User: My target is a DUF47 family protein from Thermoprotei, and my binder is a nanobody.

Target sequence: MEREELSGVVKSIADRKLVEKYLEELRLLNEMMKSIYSVITRADDIDRNTLEQYIKSINTAKEEIELLKKDVLEYISKTSPTLYHREDWLRIATKIYNATDKAGGVIYRLEYILNKKWQIPTFIRQRLANLTDNVIKIINEFANAMRNMILGEKVYEKFKAIDMLEKEADQEYRSIIFTVLESNIATSSMLLLLNIAEMLEDISDIIAMARDDMHIILLNMP

Starting nanobody: QVQLQESGGGLVQPGGSLRLSCAASGLILDYYSMGWFRQAPGKEREFVAMIISYNGKTDYADSVKGRFTISRDNGKNTVYLQMDSLKPEDTAVYYCAASRFYDTDTLKESYVDSWGQGTQVTVSS

What is the site like?

Model: It is a mostly helical surface. Target Arg27, Glu31, Lys34 and Tyr37 form one stretch, and target Asp133, Ile136, Asn140, Asn144 and Arg147 another. Numbering is sequential along each chain, not an antibody scheme. All structures and binding effects here are computed, and would take experiments to confirm.

User: Taking the starting nanobody as the template, could p.Tyr31Phe/p.Arg100His weaken the interaction?

Model: Unlikely; it is predicted to strengthen it. In CDR3, Arg100 lies against target Arg27, pairing two positive charges. His100 keeps that packing and adds packing and a hydrogen bond with target Glu31. In CDR1, Phe31 gives up tyrosine's hydrogen bonds to target Ser35 and Ser57 but still rests on Glu31. Relief of repulsion may explain the gain, though neither substitution is tested alone. This design becomes the template.

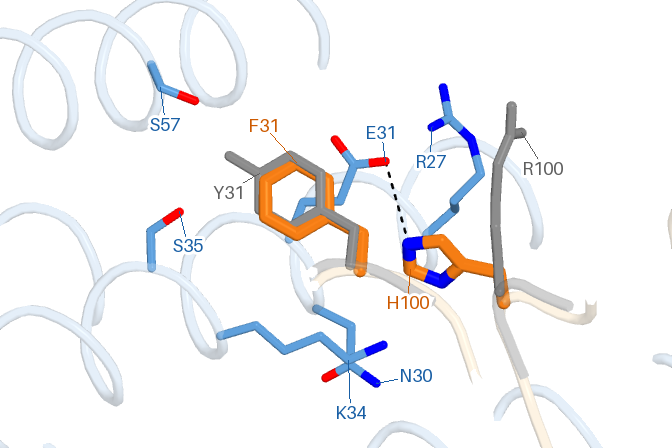
p.Tyr31Phe/p.Arg100His near target Arg27, Glu31 and Lys34, with old side chains gray, new ones orange and target residues blue. These views use one predicted model apiece and draw its polar contacts as dashes; a bond that most other predictions lack is treated as absent in the text.

User: Does p.Phe31His/p.Tyr54Val leave binding unchanged?

Model: No, predicted binding drops sharply. Tyr54 in CDR2 lies against target Lys34, Tyr37, Asp133 and Ile136, hydrogen bonding to Asp133. The small valine reaches only the first two, and binder Asn55 loses its packing against target Tyr37. His31 adds a hydrogen bond to target Glu31, apparently too little to compensate.

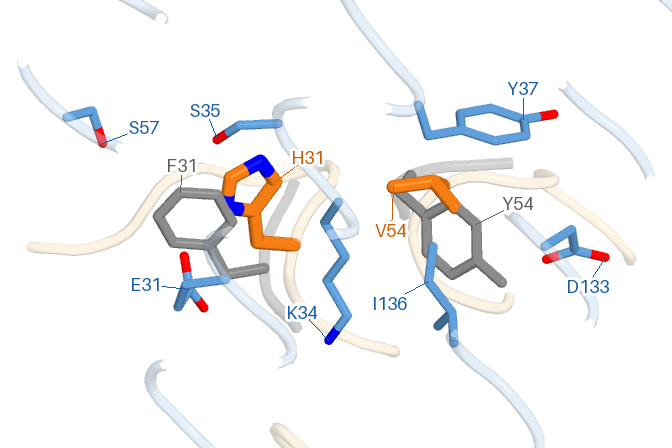
p.Phe31His/p.Tyr54Val with target Glu31, Lys34, Tyr37 and Asp133.

User: Is p.His100Asp/p.Asp103Phe expected to increase affinity?

Model: No; a large decrease is expected. The design has no reliable bound arrangement, so only the old contacts offer clues. Asp100 would put a negative charge beside target Glu31, and Phe103 cannot keep the aspartate's salt bridge from CDR3 to target Lys158.

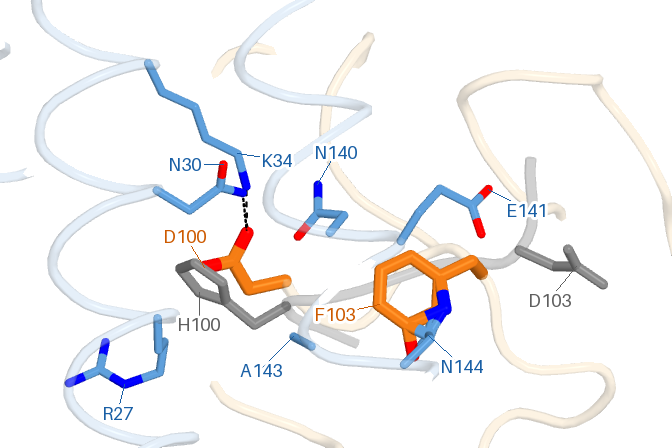
p.His100Asp/p.Asp103Phe with target Arg27, Lys34, Asn140 and Glu141.

User: What happens to binding if we go with p.Tyr54Phe/p.Asp113Leu?

Model: It is predicted to get much weaker. Phe54 preserves the ring's packing but lacks the hydroxyl that bonds to target Asp133. In CDR3, Leu113 forfeits a salt bridge to target Arg147 and finds no lasting contact in return. Either polar loss could matter.

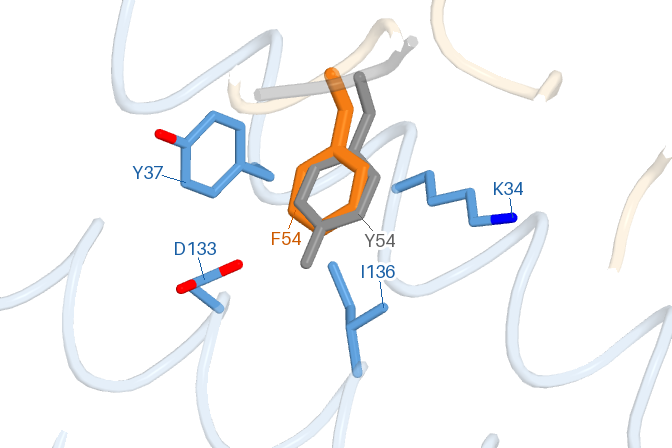
p.Tyr54Phe among target Lys34, Tyr37, Asp133 and Ile136.

User: Could p.Phe101Leu/p.Asp113Tyr weaken the interaction?

Model: Yes, it is expected to weaken it greatly. Phe101 in CDR3 spans target Leu26, Arg27, Asn140 and Ala143, whereas leucine touches only Arg147, suggesting that the broad ring helps bridge the site. Tyr113 loses the salt bridge to target Arg147, and binder His100 loses its hydrogen bonds too.

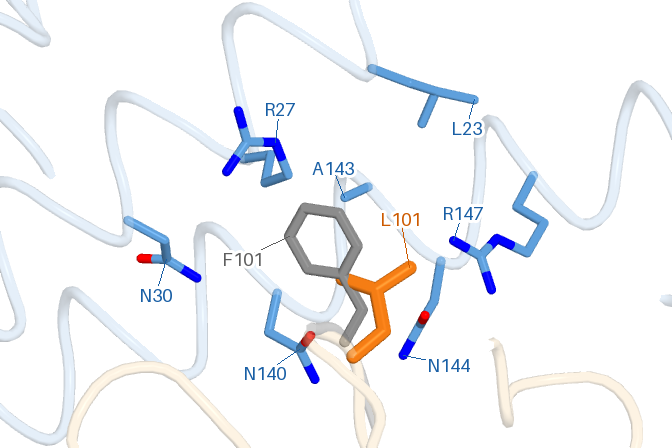
p.Phe101Leu with target Arg27, Asn140, Ala143 and Arg147.

User: Does p.Tyr54Glu/p.His100Lys leave binding unchanged?

Model: No, computed binding falls steeply, and the nanobody cannot be placed with any certainty. Repulsion is a plausible cause: Glu54 would face the acidic target Asp133, while Lys100 would return a positive charge to the vicinity of target Arg27.

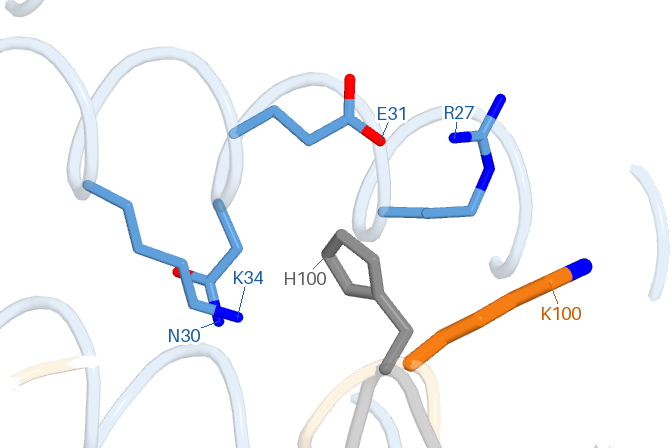
p.His100Lys laid onto the template's pose, beside target Arg27, Glu31 and Lys34.

User: Is p.Lys57Ser/p.His100Asn expected to increase affinity?

Model: No; a decrease is expected. Asn100 keeps the packing against target Arg27 and the backbone hydrogen bond to Lys34, but loses histidine's hold on Glu31. That seems the likelier cause, since CDR2 position 57 makes no persistent contact as lysine or serine.

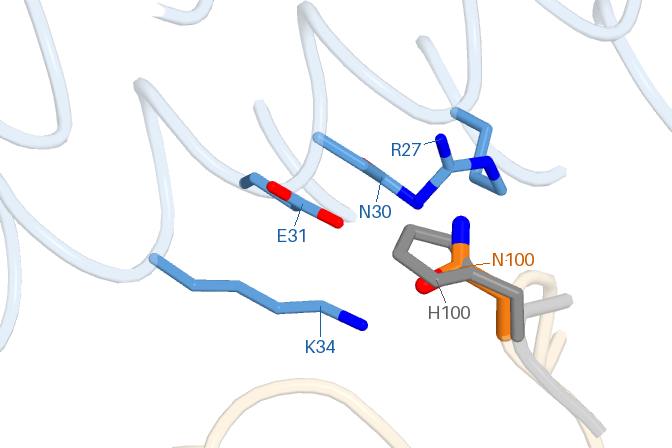
p.His100Asn with target Arg27, Glu31 and Lys34.

User: What happens with p.Ile28Pro/p.His100Asn?

Model: Modelled binding gets weaker. Asn100 again misses target Glu31, and binder Tyr102 loses its backbone hydrogen bond to target Asn140. CDR1 position 28 has no stable contact either way, although proline could alter the loop's shape.

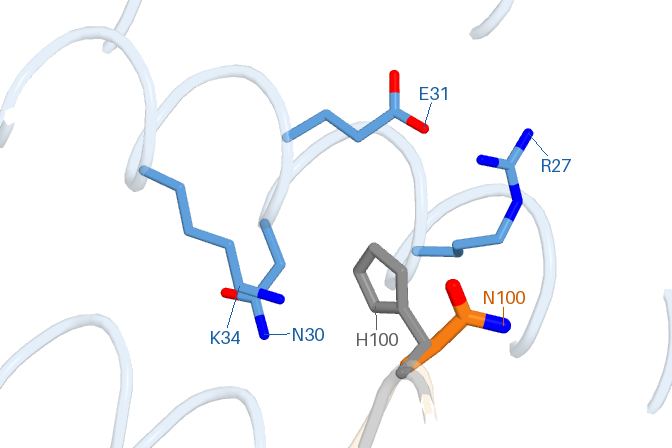
p.His100Asn beside target Arg27, Asn30 and Glu31.

User: Could p.Tyr54His/p.Tyr111Phe weaken the interaction?

Model: Yes, the prediction is that it does. His54 still hydrogen bonds to target Asp133 and lies against Lys34, Tyr37 and Ile136, but its smaller ring no longer packs with Asp133. In CDR3, Phe111 stays on target Asn144 and Arg147 while losing tyrosine's packing and hydrogen bond with Lys158. Both losses may contribute.

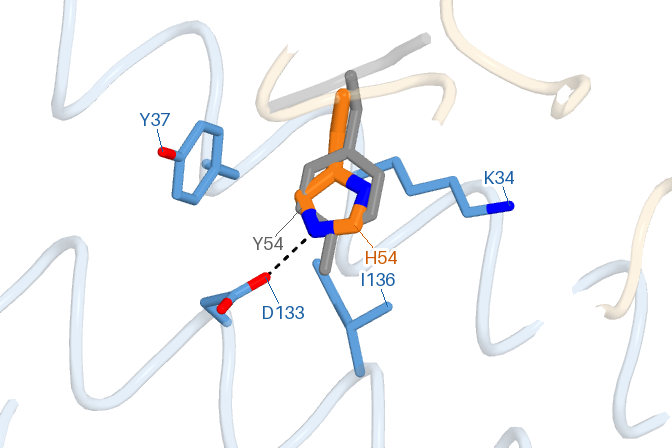
p.Tyr54His among target Lys34, Tyr37, Asp133 and Ile136.

User: Does p.Tyr54Lys/p.Asp113Glu leave binding unchanged?

Model: No, predicted binding goes far down, and no trustworthy bound structure emerges. Lys54 might pair with target Asp133, but it removes the ring and brings a positive charge near target Lys34. Glu113 retains its negative charge, though whether it still meets target Arg147 is unknown.

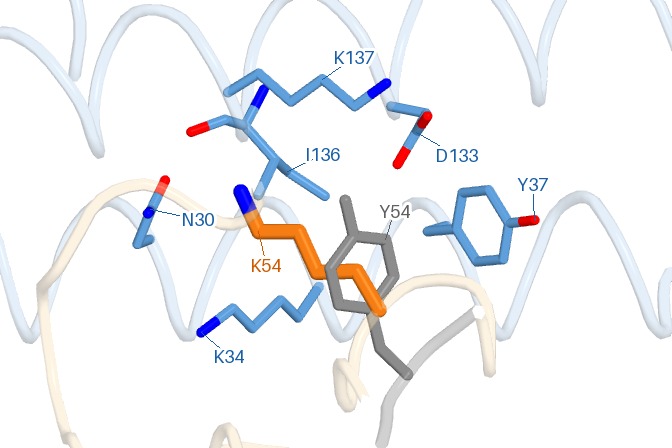
p.Tyr54Lys laid onto the template's pose, near target Lys34, Asp133 and Lys137.

User: Is p.Phe31Asp/p.Tyr102Ser expected to increase affinity?

Model: No; a large decrease is expected. Asp31 sets a negative charge against target Glu31, which also loses its hydrogen bond with binder His100. In CDR3, Tyr102 rests on target Asn140 and makes backbone hydrogen bonds to Asn140 and Asn144, while serine only grazes Asn140. The large side chain may help hold that backbone in place.

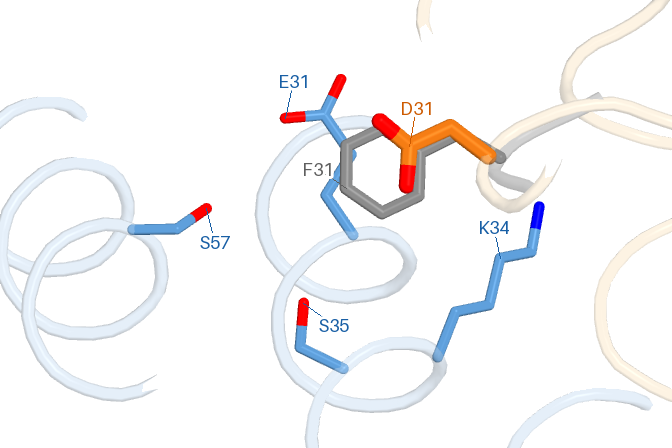
p.Phe31Asp with target Glu31, Lys34, Ser35 and Ser57.

User: What happens if we go with p.Tyr54Phe/p.Phe101Tyr?

Model: Binding is predicted to become far weaker. Phe54 loses contact with target Asp133. Tyr101 gains a hydrogen bond to the backbone of target Leu23, but trades packing against Leu26 and Arg27 for Arg147. One hydroxyl is removed and another added, and their effects cannot be separated.

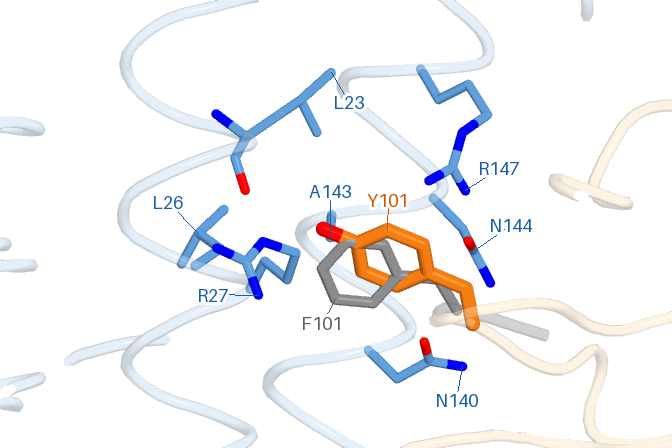
p.Phe101Tyr with target Leu23, Leu26, Arg27 and Arg147.

User: Could p.His100Asn/p.Lys108Leu weaken the interaction?

Model: Yes, weakening is expected. Leu108 removes a CDR3 positive charge near target Lys158, and binder Asp30 gains a hydrogen bond to target Ser38. However, Asn100 now holds no consistent contact, binder Tyr102 loses its backbone bond to target Asn140, and binder Tyr111 leaves target Asn144. These losses appear to outweigh the gains.

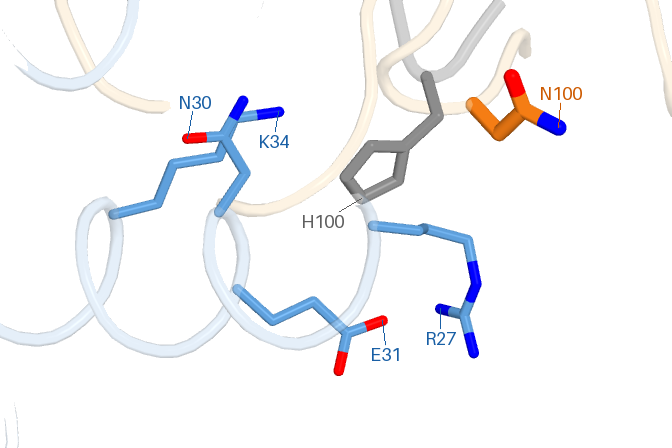
p.His100Asn near target Arg27, Glu31 and Lys34.

User: Does p.Ser33Ala/p.Thr104Asp leave binding unchanged?

Model: No, predicted binding goes up, though the contacts do not readily explain why. CDR1 position 33 has no regular target partner before or after. In CDR3, Thr104 just brushes target Glu141, and Asp104 makes no lasting contact. Binder Asp103 is no longer close to the like charge of target Glu141, which may help, while binder His100 loses its backbone bond to target Lys34. This design becomes the template.

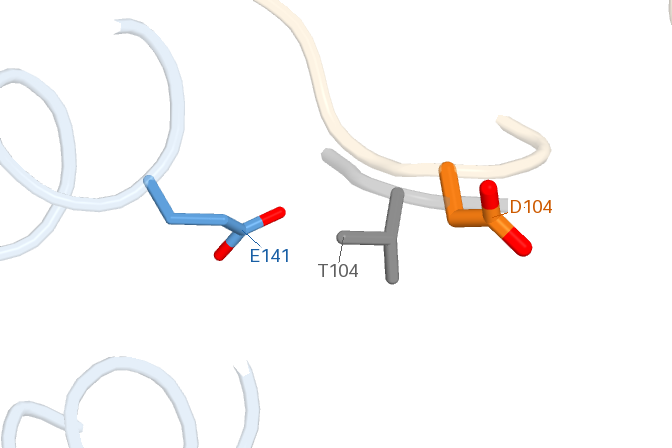
p.Thr104Asp with target Glu141.

User: Is p.Tyr54Arg/p.His100Trp expected to increase affinity?

Model: No; a steep decrease is expected. Arg54 forms a salt bridge with target Asp133 but stops packing against Lys34 and Ile136, and binder Asn55 loses its bond to Asp133. The bulky Trp100 covers target Arg27, Glu31 and Lys34 without histidine's hydrogen bond to Glu31. A new charge pair and a larger ring apparently cannot replace the earlier fit.

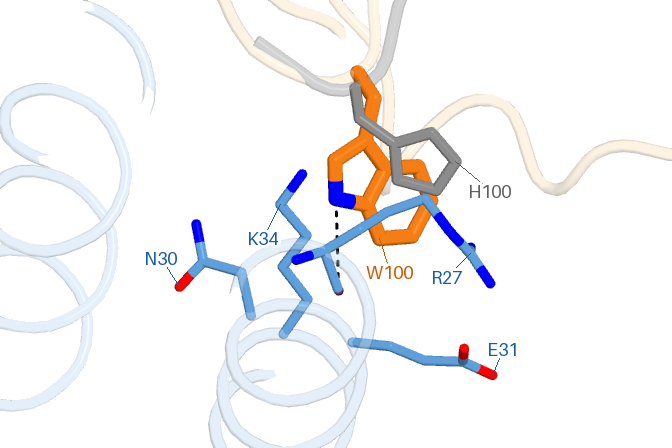
p.His100Trp with target Arg27, Glu31 and Lys34.

User: What happens to binding with p.Tyr102Leu/p.Tyr111His?

Model: It is predicted to get weaker. Leu102 keeps the backbone hydrogen bond to target Asn144 but loses both bond and packing at Asn140. His111 hydrogen bonds to target Asn144 and Arg147 where tyrosine packs against them. Broad ring surfaces may be useful at either position.

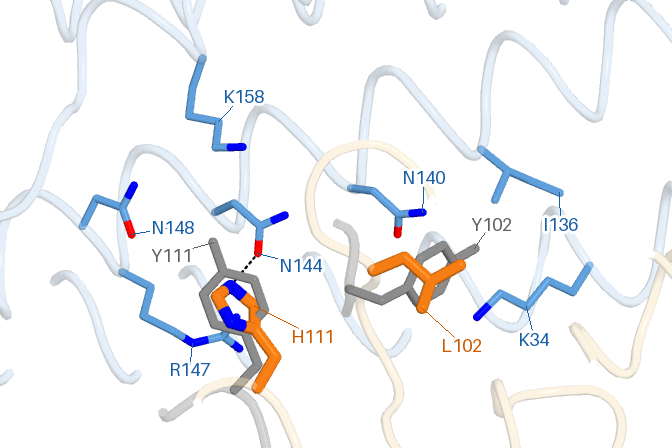
p.Tyr102Leu/p.Tyr111His with target Asn140, Asn144 and Arg147.

User: Could p.Tyr54Pro/p.Tyr111Thr weaken the interaction?

Model: Yes, it is expected to weaken it severely. Pro54 touches target Lys34, Tyr37 and Ile136 but offers no hydrogen bond to Asp133, and the short Thr111 scarcely reaches target Asn144 and Arg147. New packing between binder Phe101 and target Asn30 seems insufficient to offset this.

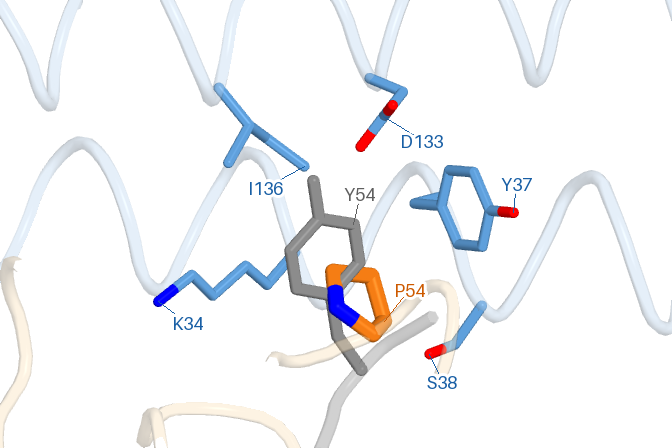
p.Tyr54Pro among target Lys34, Tyr37, Asp133 and Ile136.

User: Which design is best overall?

Model: The one carrying p.Tyr31Phe/p.Ser33Ala/p.Arg100His/p.Thr104Asp. It is predicted to bind far better than the starting nanobody, and its interface is modelled with confidence.

Final sequence: QVQLQESGGGLVQPGGSLRLSCAASGLILDFYAMGWFRQAPGKEREFVAMIISYNGKTDYADSVKGRFTISRDNGKNTVYLQMDSLKPEDTAVYYCAASHFYDDDTLKESYVDSWGQGTQVTVSS

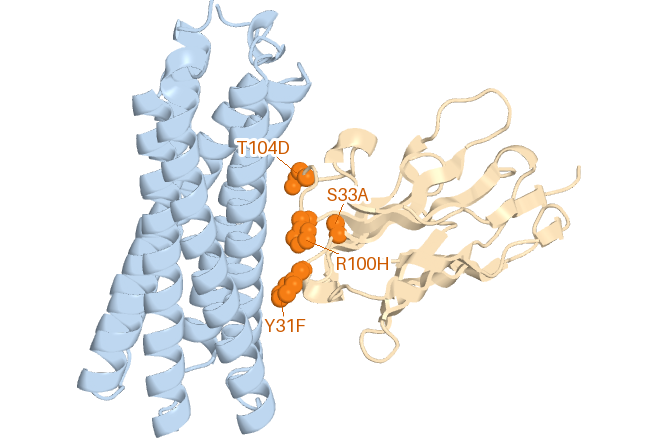
The whole final complex, with the target pale blue, the binder pale orange and side chains that differ from the start as orange spheres.

User: What does this target want from a binder?

Model: The predictions favor rings that combine packing with well-placed hydrogen bonds, although substitutions come in pairs, so each position's role is an inference. In CDR2, they favor Tyr54, which lies against target Lys34, Tyr37 and Ile136 and joins binder Asn55 in bonding to target Asp133. In CDR1, they favor the uncharged Phe31 against target Glu31.

In CDR3, they favor His100 beside target Arg27 and Glu31, and the nonpolar Phe101 reaching from target Leu26 to Ala143. Binder Tyr102 covers target Asn140, binder Tyr111 covers target Asn144 and Arg147, and binder Asp103 pairs with target Lys158. Binder Ala33 and Asp104 are favored together, without a clear structural reason.

The predictions argue against replacing binder Tyr54, even conservatively, or shrinking the rings at binder positions 101, 102 and 111. They also disfavor an acid at binder position 31 and a full charge of either sign at position 100, where the target presents both signs. Every design that replaces binder Asp113 also fares much worse, so it is safer left alone.